# Recognizing a charged surface on a yeast glutaredoxin-like protein

The site on this Saccharomyces glutaredoxin-like protein posed a mixed chemical problem: helices rich in carboxylates and dotted with lysines lay beside largely nonpolar strands. A binder covering both, here an antibody Fv, had to bury hydrocarbon without stranding charges away from water. All structures and outcomes described here were computed; none came from an experiment.

Target sequence: MSRIIFRSIHTSRILLHDARIKLTFFSKPNCGLCDQAKEVVDDVFERKEFHDKGILLEIVNINDRRNAKWWKEYCFDIPVLHIEKVDDPRSCTKILHFLEEEDISNKIRRLQSK

Starting Fv: VH: QVQLQESGPGLVKPSETLSLTCTVSGGFDPDKVLKWGWIRQPPGKGLEWIGSIYTDGSTNYNPSLKSRVTISVDTSKNQFSLKMNSMTAADTAVYYCARIREYDVDTTTPRTDDYFAYWGQGTLVTVSS VL: QSALTQPPSVSGAPGQRVAISCTGSSAEIGADNFVHWYQQLPRTAPKLLIYGNNFRASGVPDRFSGSQSGTSASLVITGLQPEDEADYFCQSYVTSSGTAVFGTGTKVTVL

Computed backbone of the complex, before any changes:
Amino acid sequence: MSRIIFRSIHTSRILLHDARIKLTFFSKPNCGLCDQAKEVVDDVFERKEFHDKGILLEIVNINDRRNAKWWKEYCFDIPVLHIEKVDDPRSCTKILHFLEEEDISNKIRRLQSK
Amino acid sequence: QVQLQESGPGLVKPSETLSLTCTVSGGFDPDKVLKWGWIRQPPGKGLEWIGSIYTDGSTNYNPSLKSRVTISVDTSKNQFSLKMNSMTAADTAVYYCARIREYDVDTTTPRTDDYFAYWGQGTLVTVSS
Amino acid sequence: QSALTQPPSVSGAPGQRVAISCTGSSAEIGADNFVHWYQQLPRTAPKLLIYGNNFRASGVPDRFSGSQSGTSASLVITGLQPEDEADYFCQSYVTSSGTAVFGTGTKVTVL
Repeated sequence: MSRIIFRSIHTSRILLHDARIKLTFFSKPNCGLCDQAKEVVDDVFERKEFHDKGILLEIVNINDRRNAKWWKEYCFDIPVLHIEKVDDPRSCTKILHFLEEEDISNKIRRLQSK
Repeated sequence: QVQLQESGPGLVKPSETLSLTCTVSGGFDPDKVLKWGWIRQPPGKGLEWIGSIYTDGSTNYNPSLKSRVTISVDTSKNQFSLKMNSMTAADTAVYYCARIREYDVDTTTPRTDDYFAYWGQGTLVTVSS
Repeated sequence: QSALTQPPSVSGAPGQRVAISCTGSSAEIGADNFVHWYQQLPRTAPKLLIYGNNFRASGVPDRFSGSQSGTSASLVITGLQPEDEADYFCQSYVTSSGTAVFGTGTKVTVL
């Protein structure tokens, strides 16, 4: 299954029940574009503006046999990033292949304002 | 691309205080919370973590060195620093500064897991009378 | 906090597979810890190779891979190249004490 990663900075409090926005990063081992994209996602999570805003990161390895549906959907599109409100799956936006820090940040801000 | 440069004396007398500075090229990003570290390597030997600091000044130290180590940050100078008092011959090493990234553990309790993403070139410090 | 245990050396011919083990106590390597790996070429600073058990750092060739099981981790180099001759260090982070712990180091020799 996937691993859930919270924004990891030295805060006195992490509020799991208050998570509002979820980023899901779909990747696989031995994928150079995935490695580059993960660096960009990490850079987004270091931004102060997203500190303590209830933003989750989930990492999904599509080669894991438990993730067969994601392999079928994304095996030719990896890396893929979903950005969505936790309680509103219809809010999901997707970025394929090439991730940019400012683009991801803008998509998060857009969801925060709705 | 983060670039880090260590500076300080190459020679320190026994019992004196080592003072090293790491300059971060491009400066500290005011929009981010970043973490930095010091690591040392005695000649021909392995790596030893000394301590870490966030840009806001919060620190954590290797328990075996904690009594004689101070790490500080000066955001106006784009620098963080290491002071180590009571130097001995055993402290002769190459000293590295590094940028730390945190990898959060997938659990119900908040935890961090540090790794050293970018390293300076290192500076040799020799302790000799 | 002692160092993580690694073999002092491993060797292989070009094109072969080598594996480097990294072993610690359950507090150092376990279900809630990740293992990271660094390559140190002669007379250079260490460079991040693998983080979070199995994610390659940017620019690291596909022939490097990592895994973790129980209190052990492994770095595998397939298709060994002459430029892979270096020292390799594992590193873990003990979350309860907030301390980074390095392995003893392994010299990889390409025959």

Numbering is sequential along each chain. Binder residues are marked VH or VL; unmarked residues belong to the target.

In the starting design, the first lead, CDR-H1 hydrogen-bonded through its backbone to Glu46 and Lys48. CDR-H3 supplied salt bridges to the acidic helix, and CDR-L2 lay against Asn30 and Ile59.

## 1. VH 99 and VL 34

Isoleucine in place of VH Arg99, with tryptophan in place of VL Phe34, made binding far less likely, by the model. The arginine had formed a salt bridge with Glu46, whereas the phenylalanine had no stable contact. No reliable pose emerged, plausibly because isoleucine could not partner the carboxylate.

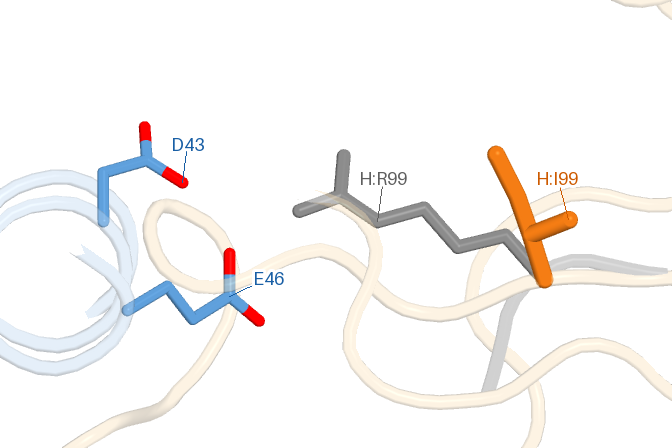
Isoleucine replacing VH Arg99, overlaid on the earlier pose near Asp43 and Glu46, with the old side chain gray, the new orange and target residues blue. Each close-up shows one of several predicted models, with close polar atoms joined by dashes; only those that persist from model to model count as bonds in the text.

## 2. VH 31 and 106

With isoleucine in place of VH Asp31 and glutamate in place of VH Asp106, the Fv was less likely to bind, by the model. The former had shared a backbone hydrogen bond with Lys48; the latter had grazed Ser2 and Ile4. The variant's pose was uncertain, and neither replacement could be singled out.

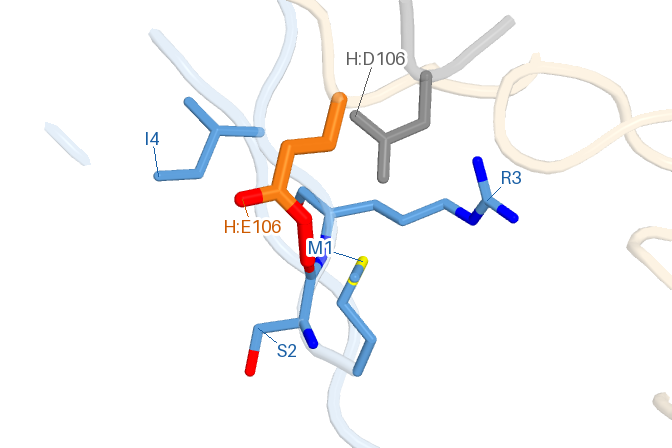
Glutamate replacing VH Asp106, with target residues Met1 through Ile4.

## 3. VH 30, VL 34 and 55

Isoleucine in place of VH Pro30, tryptophan in place of VL Phe34 and tyrosine in place of VL Phe55 left predicted binding about level. Despite a shifted pose, VH Ile30 kept the backbone bond to Lys48 and VL Tyr55 still rested on Ile59. The tryptophan, making no lasting contact, was tolerated, which pointed to the lost arginine in variant 1.

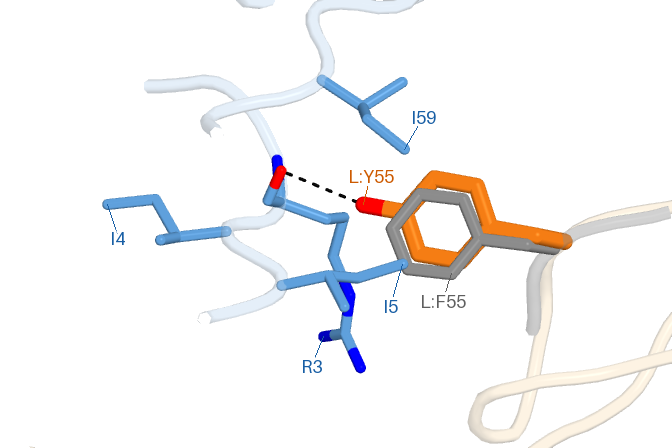
Tyrosine replacing VL Phe55, with Ile4, Ile5 and Ile59.

## 4. VH 31, 102 and 104

Threonine in place of both VH Asp31 and VH Asp104, with leucine in place of VH Glu102, scarcely changed the modelled likelihood of binding. VH Thr31 preserved the backbone bond to Lys48, VH Leu102 lost a faint contact with His10, and VH 104 moved from brushing Phe6 and Ser8 to brushing Phe45 and Leu57. Gains and losses elsewhere apparently balanced.

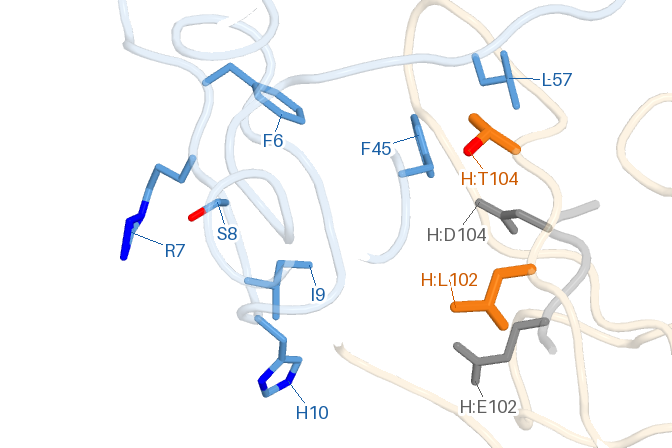
Threonine replacing VH Asp104 and leucine replacing VH Glu102, with Phe6, His10, Phe45 and Leu57.

## 5. VH 33 and 99

The variant with tyrosine in place of both VH Val33 and VH Arg99 was much less likely to bind, by the model. The valine had bonded to the Glu46 backbone and leaned on Lys48. No dependable pose remained; removing the arginine's salt bridge might have sufficed, leaving the effect at VH 33 unknown.

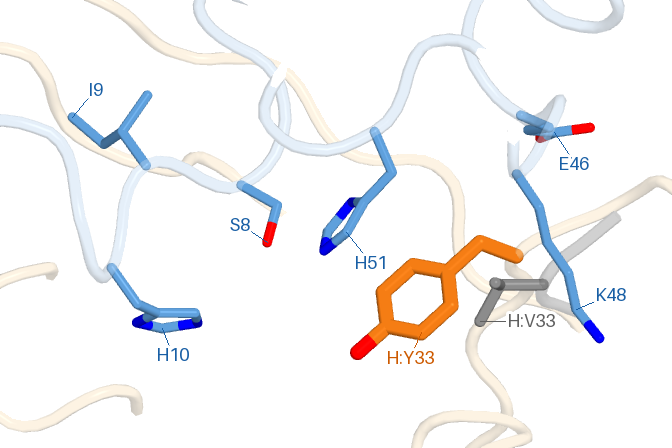
Tyrosine replacing VH Val33, with Glu46, Lys48 and His51.

## 6. VH 54 and VL 31

Aspartate in place of VH Tyr54 and histidine in place of VL Ala31 made little difference to predicted binding. The tyrosine's packing and hydrogen bond with His10 vanished as the pose moved, suggesting that they were dispensable. VL 31 held no consistent contact in either form.

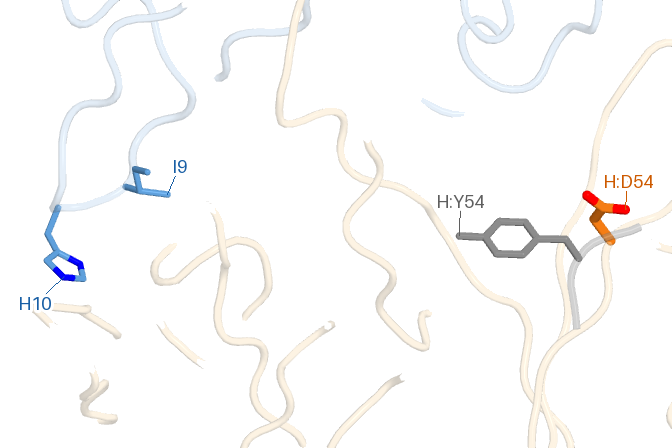
Aspartate replacing VH Tyr54, with Ile9 and His10.

## 7. VH 30 and 31

Valine in place of VH Pro30 and methionine in place of VH Asp31 left the Fv far less likely to bind, by the model. Both originals had bonded to Lys48 through their backbones, and the variant could not be placed reliably. Each position had accepted another replacement, so this pair may have disturbed the loop's shape.

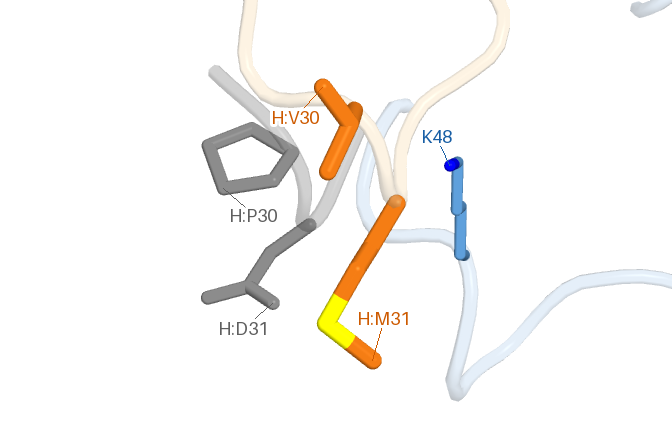
Valine replacing VH Pro30 and methionine replacing VH Asp31, overlaid on the earlier pose beside Lys48.

## 8. VH 32, 103 and 110

Glycine in place of both VH Lys32 and VH Tyr103, with threonine in place of VH Pro110, sharply lowered the computed likelihood of binding. The lysine had lain along Glu46 and Arg47 and paired with Glu101; the other two had little or no contact. The lost charge or looser loops could explain why no settled pose was found.

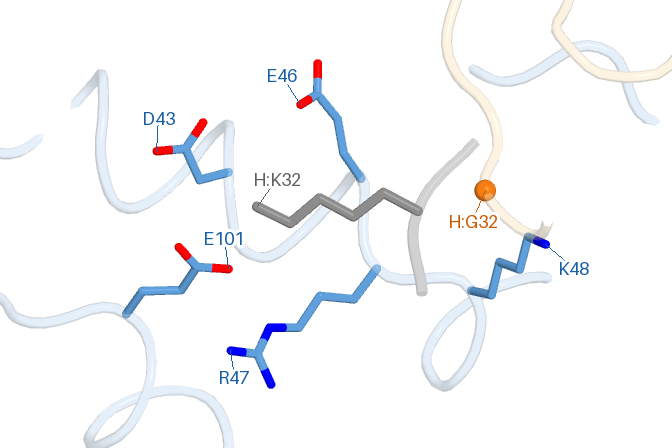
Glycine replacing VH Lys32, overlaid on the earlier pose with Glu46, Arg47 and Glu101.

## 9. VH 54 and VL 51

With methionine in place of VH Tyr54 and phenylalanine in place of VL Tyr51, binding was about as likely as before, by the model. In an altered pose, the methionine left His10 and only skimmed His51, while VL 51 settled more closely against Lys38. The starting design remained the current lead.

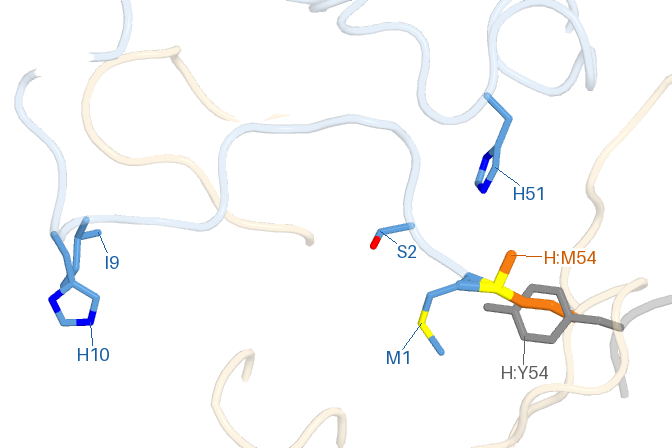
Methionine replacing VH Tyr54, with His10 and His51.

## 10. VH 99 and 115

Threonine in place of both VH Arg99 and VH Tyr115 made predicted binding far less likely. The pose became unreliable. Since the tyrosine had merely grazed Asp42, the missing salt bridge to Glu46 was again the stronger suspect.

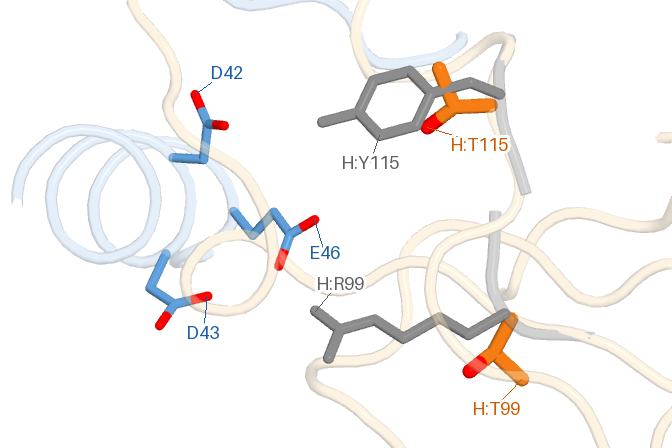
Threonines replacing VH Arg99 and VH Tyr115, overlaid on the earlier pose with Asp42, Asp43 and Glu46.

## 11. VH 33 and 106

Isoleucine in place of VH Val33 and leucine in place of VH Asp106 made the Fv more likely to bind, by the model. The longer isoleucine kept valine's contacts and reached His51. The leucine packed against Leu56, where the aspartate had only brushed the amino terminus. As the pose shifted, VL Phe55 traded Ile59 for Phe25 and Lys38, and VH Tyr118 lost its hydrogen bond to Glu39. Added nonpolar burial probably helped, and this variant became the current lead.

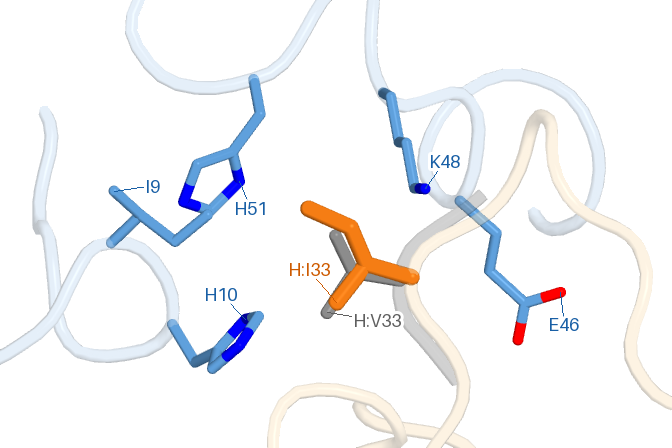
Isoleucine replacing VH Val33, with Glu46, Lys48 and His51.

## 12. VH 54 and 99

Phenylalanine in place of VH Tyr54 and lysine in place of VH Arg99 left the Fv about as likely to bind as the current lead, by the model. The ring still met His10, and lysine maintained the Glu46 salt bridge through a shift in pose. Positive charge thus seemed to matter more than arginine itself.

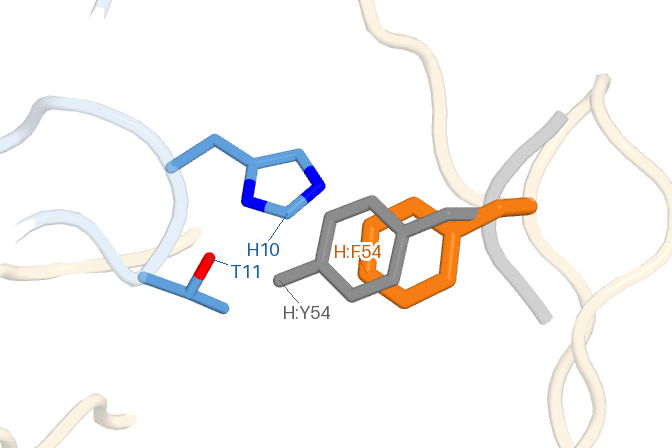
Phenylalanine replacing VH Tyr54, with His10 and Thr11.

## 13. VH 54 and 106

Predicted binding held roughly steady with tryptophan in place of VH Tyr54 and isoleucine in place of VH Leu106. Tryptophan stayed against His10, but isoleucine lost the Leu56 contact. New contacts from VH Ser58 to His10 and VL Arg56 to Asp35 may have compensated.

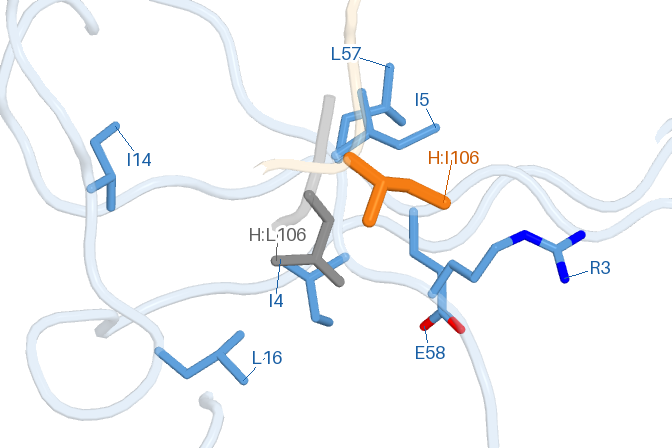
Isoleucine replacing VH Leu106, with Ile4, Leu57 and Glu58.

## 14. VH 99 and 103

A variant with tyrosine in place of VH Arg99 and leucine in place of VH Tyr103 was much less likely to bind, by the model. In the current lead, VH Tyr103 rested on Lys38 and Ile59. Its replacement could not be judged separately, since every variant with an uncharged VH 99, including this one, lacked a trustworthy pose.

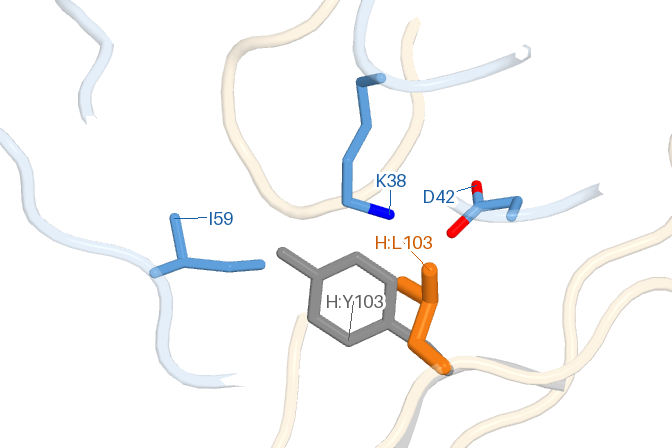
Leucine replacing VH Tyr103, overlaid on the earlier pose with Lys38, Asp42 and Ile59.

## 15. VH 102 and 104

Lysine in place of VH Glu102 and arginine in place of VH Asp104 raised the modelled likelihood of binding. VH 102 moved from the fringe of His10 to that of Asp42, and VH 104, previously unengaged, packed on Phe45. VH Leu106 gained a backbone hydrogen bond with Leu57. Neither new residue formed a salt bridge, but reversing both charges plausibly suited the acidic helix, as merely removing them in variant 4 had changed little. Both were carried forward.

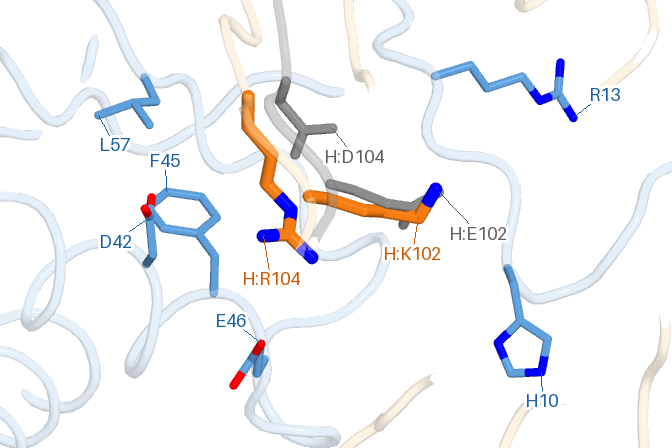
Lysine replacing VH Glu102 and arginine replacing VH Asp104, with Asp42, Phe45 and Glu46.

## 16. VH 103, VL 33 and 98

With histidine in place of VH Tyr103, serine in place of VL Asn33 and lysine in place of VL Gly98, binding was more likely, by the model. Histidine exchanged the tyrosine's packing on Lys38 and Ile59 for a hydrogen bond to Lys38, which an unprotonated ring nitrogen can accept. VH Lys32 gained a bond to the Asp43 backbone, while VH Leu106 slipped off Phe45. Neither VL position engaged the target steadily, yet credit could not be divided. All three entered the current lead.

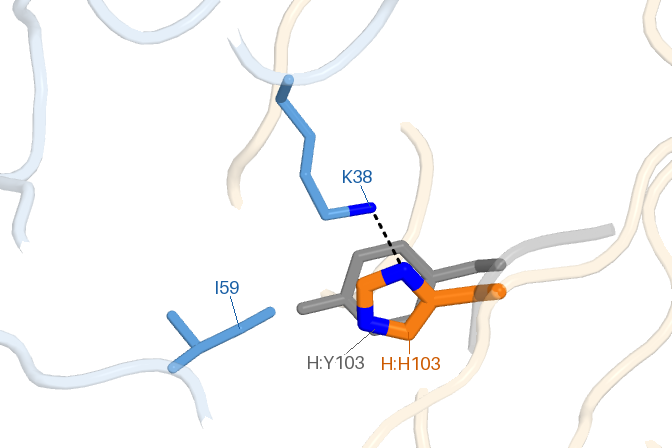
Histidine replacing VH Tyr103, with Lys38 and Ile59.

## 17. VH 108 and VL 95

Arginine in place of both VH Thr108 and VL Thr95 gave a variant more likely to bind, by the model, and both were kept. Neither position had a stable contact before or after, so direct contacts did not explain the gain. Elsewhere, VH Leu106 packed on Phe45 and Leu57, while VH Leu34 left Glu46 and VH Pro110 left Leu56. Long-range attraction to the acidic surface was one possibility.

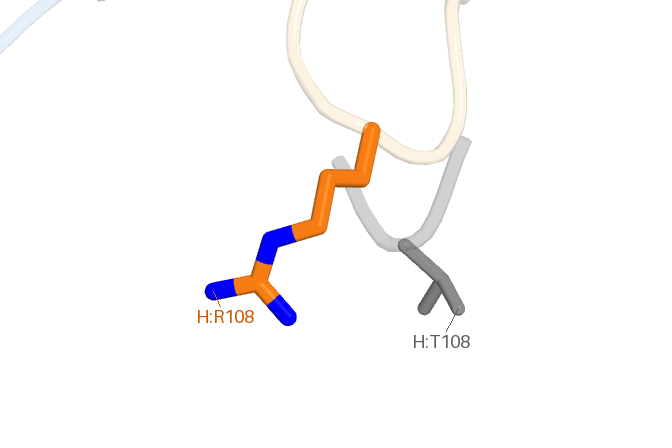
Arginine replacing VH Thr108, with no target residue near enough to draw.

## What the site asked of a binder

Variant 17 was the best overall, with a confidently modelled interface, and was far more likely to bind than the starting Fv, by the model.

Final Fv: VH: QVQLQESGPGLVKPSETLSLTCTVSGGFDPDKILKWGWIRQPPGKGLEWIGSIYTDGSTNYNPSLKSRVTISVDTSKNQFSLKMNSMTAADTAVYYCARIRKHRVLTRTPRTDDYFAYWGQGTLVTVSS VL: QSALTQPPSVSGAPGQRVAISCTGSSAEIGADSFVHWYQQLPRTAPKLLIYGNNFRASGVPDRFSGSQSGTSASLVITGLQPEDEADYFCQSYVRSSKTAVFGTGTKVTVL

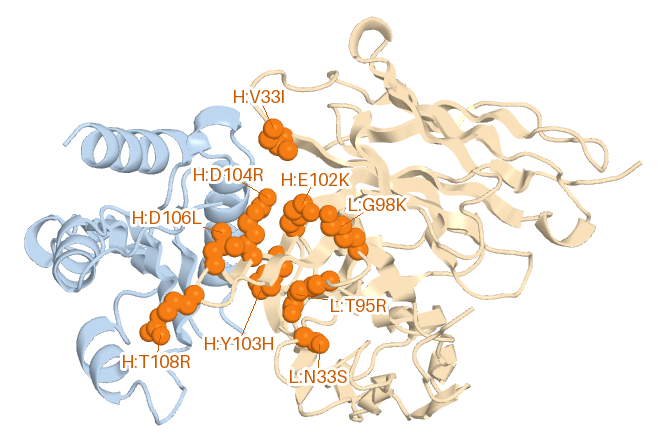
The final complex, with the target pale blue, the binder pale orange and side chains changed from the start as orange spheres.

The predictions favored cations facing the target's carboxylates, above all arginine or lysine at VH 99 for Glu46. VH Arg101 paired with Glu39, Asp43 and Glu46, and VL Arg56 with Asp35, though neither was varied; VH Lys32 paired with Glu101. The backbone of VH 30, 31 and 33 held Glu46 and Lys48.

Beside these charges, the favored design placed aliphatic side chains at VH 33 against Lys48 and His51, VH 105 against Ile59, and VH 106 against Phe45, Leu56 and Leu57. An aromatic ring at VL 55 covered Phe25, Lys38 and Ile59, histidine at VH 103 bonded to Lys38, and arginine at VH 104 lay on Phe45. VH 54 tolerated varied chemistry.

The predictions argued most consistently against an uncharged VH 99. Less firmly, because replacements came in groups, they disfavored acids at VH 102, 104 and 106, glycines at VH 32 and 103, and the valine–methionine pair at VH 30 and 31.